# Substitutions in a minibinder against a Pseudomonas DUF2199 protein

The target is a DUF2199 domain-containing protein from Pseudomonas.

Target sequence: MMCSQCGKDHADDLGELAFRRPDALFALSAEERESKVRESNDWCVIAGERFFLRALLPLAVAQLDDSYCIGIWVELQPRDFERVCELWSDEQQAAEPPFAVRLANSIANLPETVGLEGLLQLSGPTSRPSVTLTASSHPLAMEQANGISLHRAHEYSVVFA

Starting binder: SSKPFEVTLLNAKGEPVRKYNITVAPEDAVATYRAFLKKLKANGWTIVVKLEDGKEIEISPYR

Predicted structure:
């Protein structure tokens, strides 16, 4: 697939970006992480007060007839986190209405993404839940609503550079 | 100016296979990434990059 913006074929250059932990952990000292944080690959709880889940943020890519998914953490209210835990292994969890969440990671090539509001939809016990951002003028919300080019997916793939 | 990276390669099970500390000029970073990515696709591996503030990102090969 030839990129119309730069003339390159980006199909071989894509790697899906994911964050391994919510940003809030990196404001803590090593001692605070040891004493206050409970975590797994898919969830994180700080001080019994803040509750996070690992999610996917899909961005449609028209040239691929598919999505580029950013792995991103979201913060939930305590009661909603409890509900997700109750449903953790439930084969019917996708029938649960979505949960209000806020993004918990900054993305370097965008205006601040921490705190952006969205809806988290459970996708079955063997799949990460997905987040749909609330409509706004923030570029990430606009890109999720409108889709992205193959070139833009490549930009996310190399954002650390 | 060159930017240091701590890079860890993870196998398909998420286990560390190899770790690098490399310094790459910004203009060479994309080419370096592409070389890693092609090798990772052959093995189903992912790359973990540790950023300056200690945060970690993961890059998985796209289908």

Nothing here comes from an assay: all structures and effects on binding are computed predictions.

## Y62F

Would Y62F make a stronger or a weaker candidate than the starting design? Neither; predicted binding is about the same, so the start remains the incumbent. In a binder loop, Y62 hydrogen-bonds to the target's D66 and the backbones of L14 and S67. Phenylalanine gives up these bonds but still lies against the same patch, suggesting that the ring matters more than its hydroxyl.

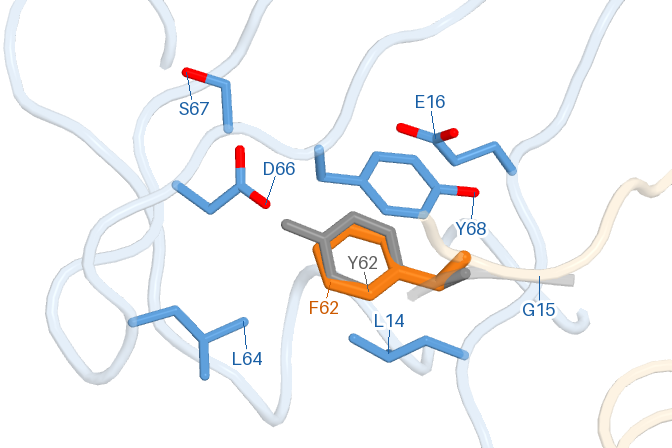
Y62F near target L14, E16, D66 and S67, with the old side chain gray, the new one orange and target residues blue. Throughout, dashed lines are the polar contacts of just the one model drawn; the text goes by what most predictions agree on, which may be fewer bonds.

## I57L and S60T

If I57L and S60T were the only differences from the incumbent, would binding remain the same? No, it is predicted to increase, and both are carried forward. On binder strand 4, position 57 still touches target L17, F19 and F160, and position 60 keeps its backbone bond to target E16. Elsewhere, binder K41 gains a hydrogen bond to the target's D12 backbone, while binder Y62 loses some packing. The contacts single out neither substitution.

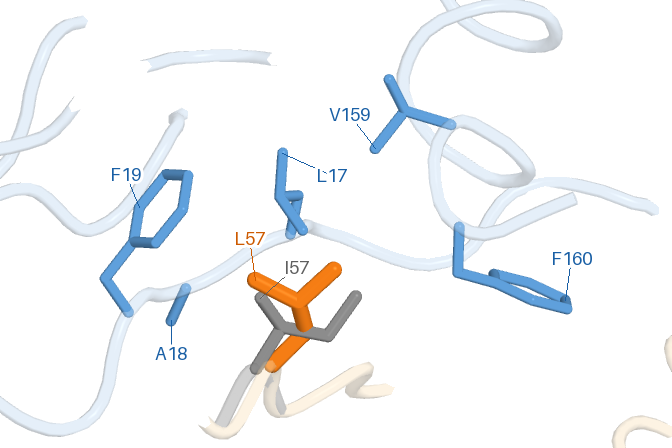
I57L beside target L17, F19 and F160.

## Y33G and E56K

Would Y33G with E56K tighten or loosen the grip on the target? Loosen it greatly, by prediction, and the candidate cannot be placed reliably on the target. In the incumbent, Y33 reaches from the helix to bond with the target backbone at D13 and G15 and rest against V158 and F160. Binder E56 forms a salt bridge with target R20. Removing the ring and reversing the charge could each do harm.

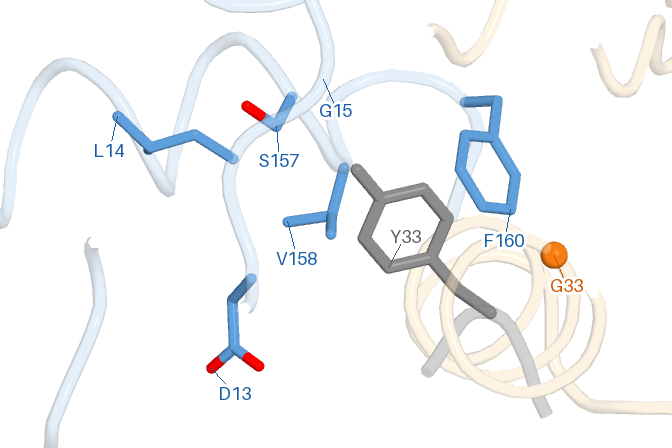
Y33G, laid onto the incumbent's pose, near target D13, G15, V158 and F160.

## R34L and T60R

Would R34L with T60R make the binder better? Probably not; it is predicted to be worse. Binder R60 gains a salt bridge to target E16, but leucine at helix position 34 trades the bridge to target D13 for contact with G15. Neighbouring binder Y33 also loses much of its hold. Losses along the helix may outweigh the new charge pair, though the substitutions are not tested separately.

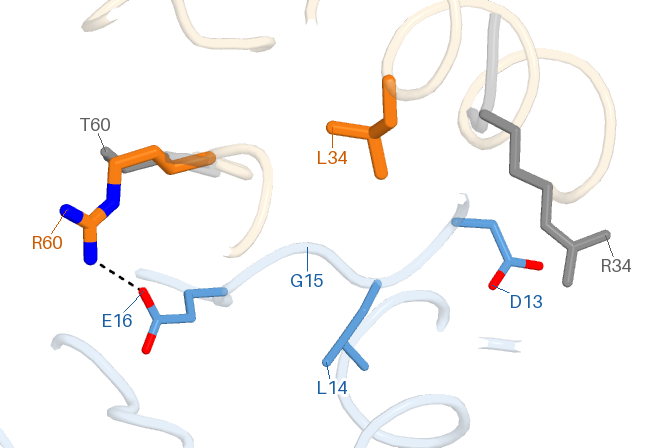
R34L and T60R near target D13, G15 and E16, with the old binder laid onto the new pose.

## Y33V

Is binding lower or higher after Y33V? Lower, the model predicts. Valine makes no lasting contact with the target, where tyrosine spans from the D13 and G15 backbone to V158 and F160. Binder R34 also loses its salt bridge to target D13. Valine is probably too short, and it has no hydroxyl to offer.

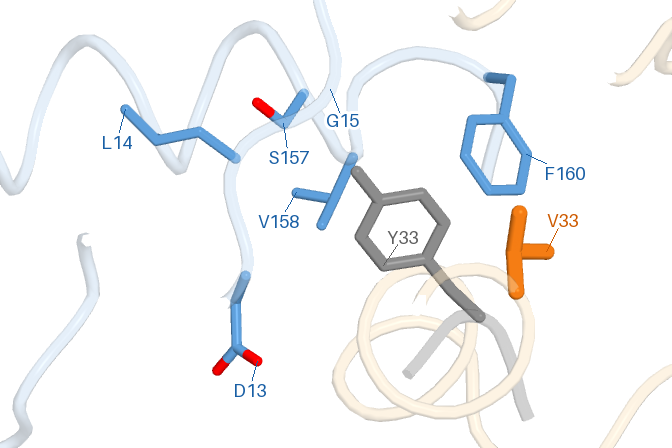
Y33V near target D13, G15, V158 and F160.

## E58D

In short, what is the expected effect of E58D? It is expected to diminish binding sharply. On binder strand 4, aspartate keeps the backbone bond to target A18 and the salt bridge to R54, and even adds a bridge to R20, while losing packing against A18. The shorter side chain may strain these pairings, but the contacts do not explain so large a drop.

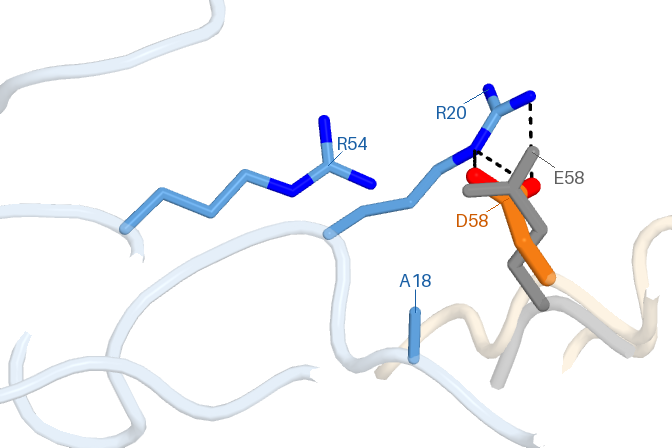
E58D beside target A18, R20 and R54.

## L37V

Would L37V make a stronger or a weaker candidate? Much stronger, by prediction, and it becomes the incumbent. Either side chain touches target D13 from the helix. The main change lies elsewhere: binder V7, I22 and V24 now meet target F160, while binder L57 leaves it. A smaller, beta-branched residue may let the binder settle so that this ring sits deeper in its core.

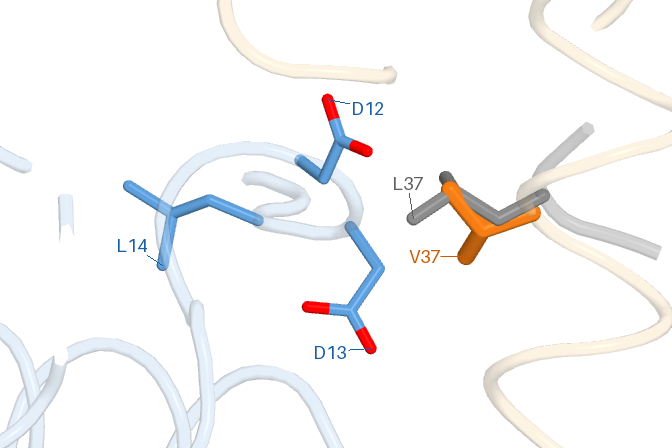
L37V beside target D12, D13 and L14.

## R34W

If R34W were the only difference from the incumbent, would binding remain the same? No, it is predicted to fall steeply. Tryptophan touches target D13, H154 and V158 and removes a positive charge near target K8, but forfeits the salt bridge to D13. Binder V7, I22 and V24 also lose target F160. The R34L candidate lacks the same bridge, which suggests that arginine's charge is worth keeping.

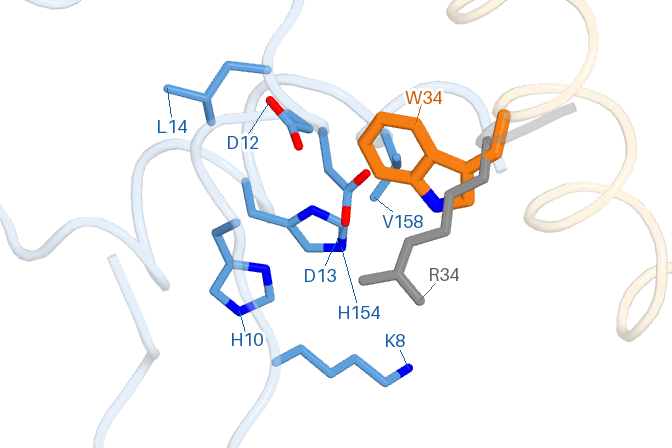
R34W among target K8, D13, H154 and V158.

## V37I and I47M

Would V37I with I47M tighten or loosen the grip? Tighten it, the model predicts, and both join the incumbent. Binder I37 keeps the beta branch and reaches target L14 as well as D13. On binder strand 3, M47 settles against target F160, which isoleucine only grazes. Both plausibly fill spare room, and neither can take the credit alone.

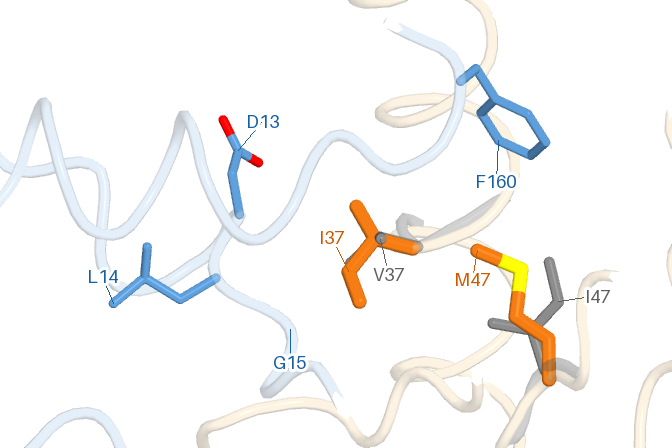
V37I and I47M with target D13, L14 and F160.

## L57Q

Would L57Q make the binder better? Probably not; predicted binding looks unchanged, and leucine stays. Glutamine keeps contact with target L17 and F19 but loses V159. This strand position seems to tolerate a polar side chain of similar size.

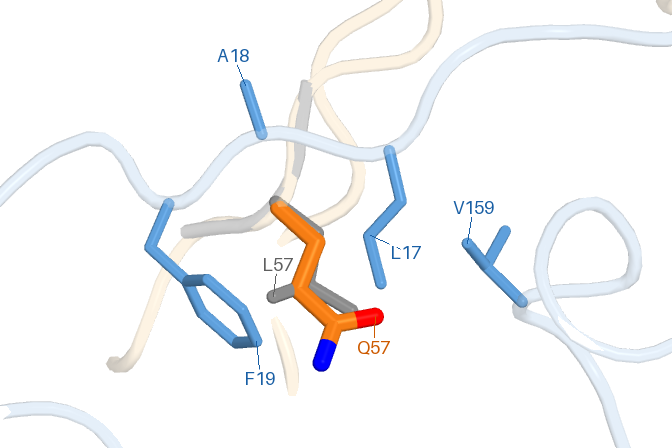
L57Q beside target L17, F19 and V159.

## I59W

Is binding lower or higher after I59W? Far lower, by prediction. On binder strand 4, I59 fits among target G15, L17, S157 and V159. Tryptophan bonds to the S157 backbone and reaches target F160, but binder F5, V7 and I22 lose their contact with that ring. The bulky indole probably crowds F160 out of its seat.

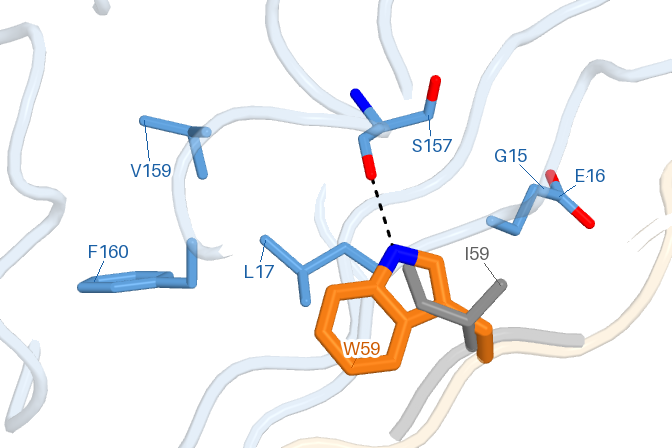
I59W among target G15, L17, S157, V159 and F160.

## Y33E and I59K

What effect should we expect from Y33E with I59K? They are expected to diminish binding. Both new side chains hydrogen-bond to target S157, but glutamate lacks tyrosine's bonds to the target's D13 and G15 backbone and its packing against F160. Lysine brings a charge beside the nonpolar target residues L17 and V159. The new polar contacts probably fail to repay these costs, though each substitution's share is unknown.

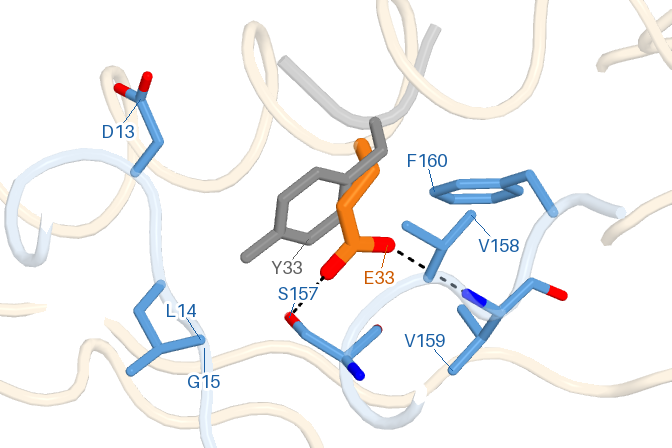
Y33E near target D13, G15, S157, V159 and F160.

## V49I and K55I

Would V49I with K55I make a stronger or a weaker candidate? Neither; it is modelled as about equivalent, and the incumbent stands. Binder I49 touches target V159 and F160 just as valine does. Binder I55 keeps target F26 but loses lysine's salt bridge to D23. That bridge may be dispensable, unless the substitutions offset each other.

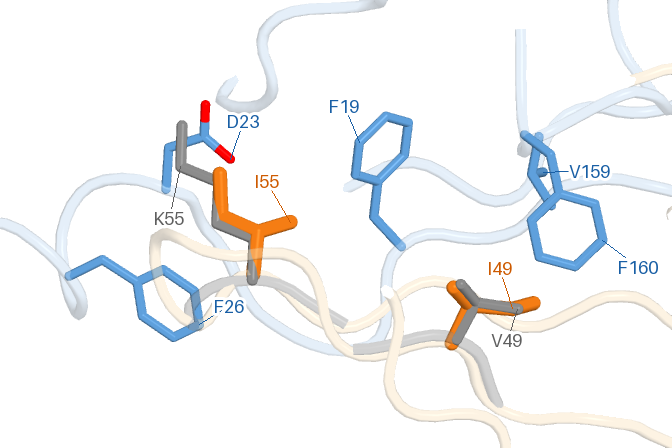
K55I and V49I with target D23, F26, V159 and F160.

## V49E

With V49E as the only change, would binding remain the same? No, it is predicted to decrease. From binder strand 3, glutamate still meets target V159 and F160, but binder I22 and V24 lose contact with target F160. A carboxylate is probably costly to bury in this oily patch, where valine and isoleucine both appear comfortable.

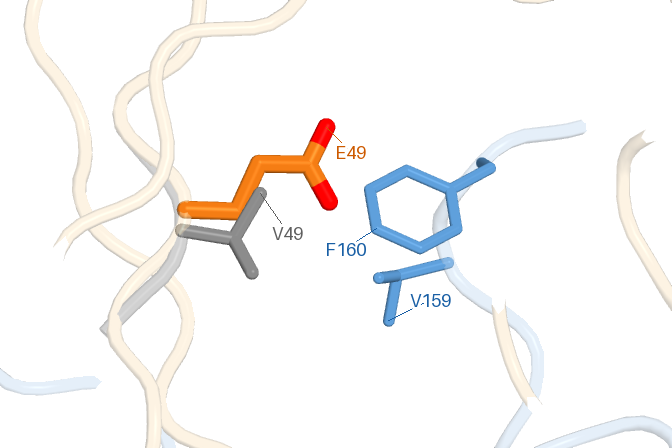
V49E beside target V159 and F160.

## T60Y

Would T60Y tighten or loosen the grip? Likely neither, the model suggests, so threonine stays. Tyrosine preserves the backbone bond to target E16, leans on A18 and hydrogen-bonds to R54. The extra contacts bring no evident gain. Every residue tried at binder position 60 keeps the backbone pairing, which may be its main job.

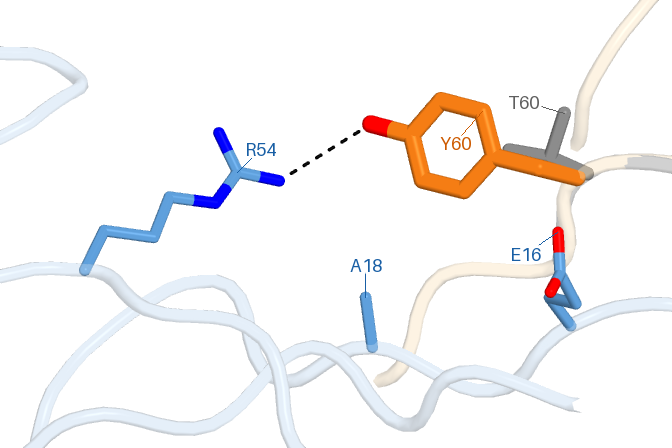
T60Y beside target E16, A18 and R54.

## V30E and V48I

Would V30E with V48I make the binder better? Probably not; predicted binding is about the same, and neither is kept. On the binder helix, V30 only brushes the target, whereas glutamate forms a salt bridge with target K8 and a hydrogen bond with H154. Binder position 48 touches target R20 either way. The new polar bonds may merely replace those made with water.

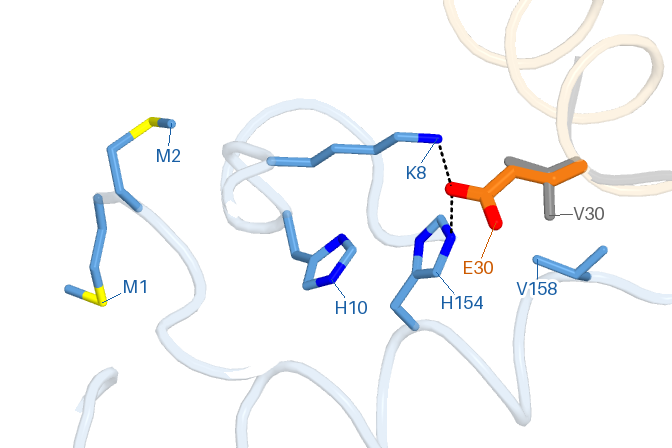
V30E near target K8, H154 and V158.

## What this target wants from a binder

The best design carries L37I, I47M, I57L and S60T relative to the start, and is predicted to bind far better.

Final binder: SSKPFEVTLLNAKGEPVRKYNITVAPEDAVATYRAFIKKLKANGWTMVVKLEDGKELEITPYR

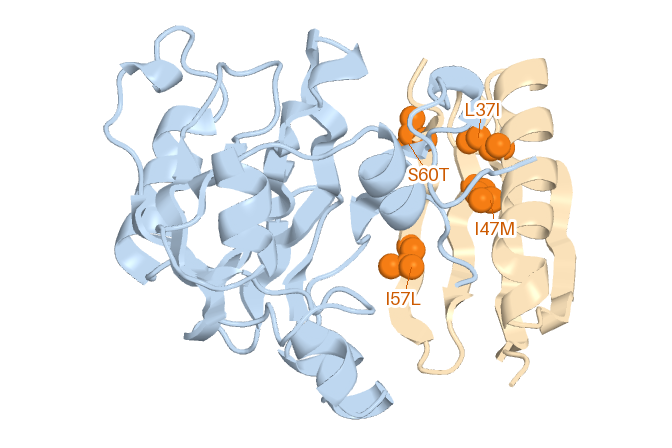
The final complex, with the target pale blue, the binder pale orange and side chains that differ from the start as orange spheres.

The predictions favor a binder edge whose backbone, at positions 56, 58, 60 and 62, pairs with target R20, A18, E16 and L14. They also favor a nonpolar pocket for target F160, lined by binder residues including F5, V7, I22, V24, M47 and V49. On the binder helix, they prefer tyrosine at 33, arginine at 34 and a beta-branched residue at 37. On strand 4, they prefer glutamate's full length at 58 and a compact hydrophobic side chain at 59.

They disfavor shrinking binder Y33 or E58, making position 34 hydrophobic, putting a bulky ring at 59 and burying a charge at 49. Binder positions 57, 60 and 62 tolerate the single substitutions tried, and 30, 48 and 55 appear tolerant within pairs. Extra hydrogen bonds or salt bridges do not reliably improve predicted binding, especially when packing around target F160 is lost.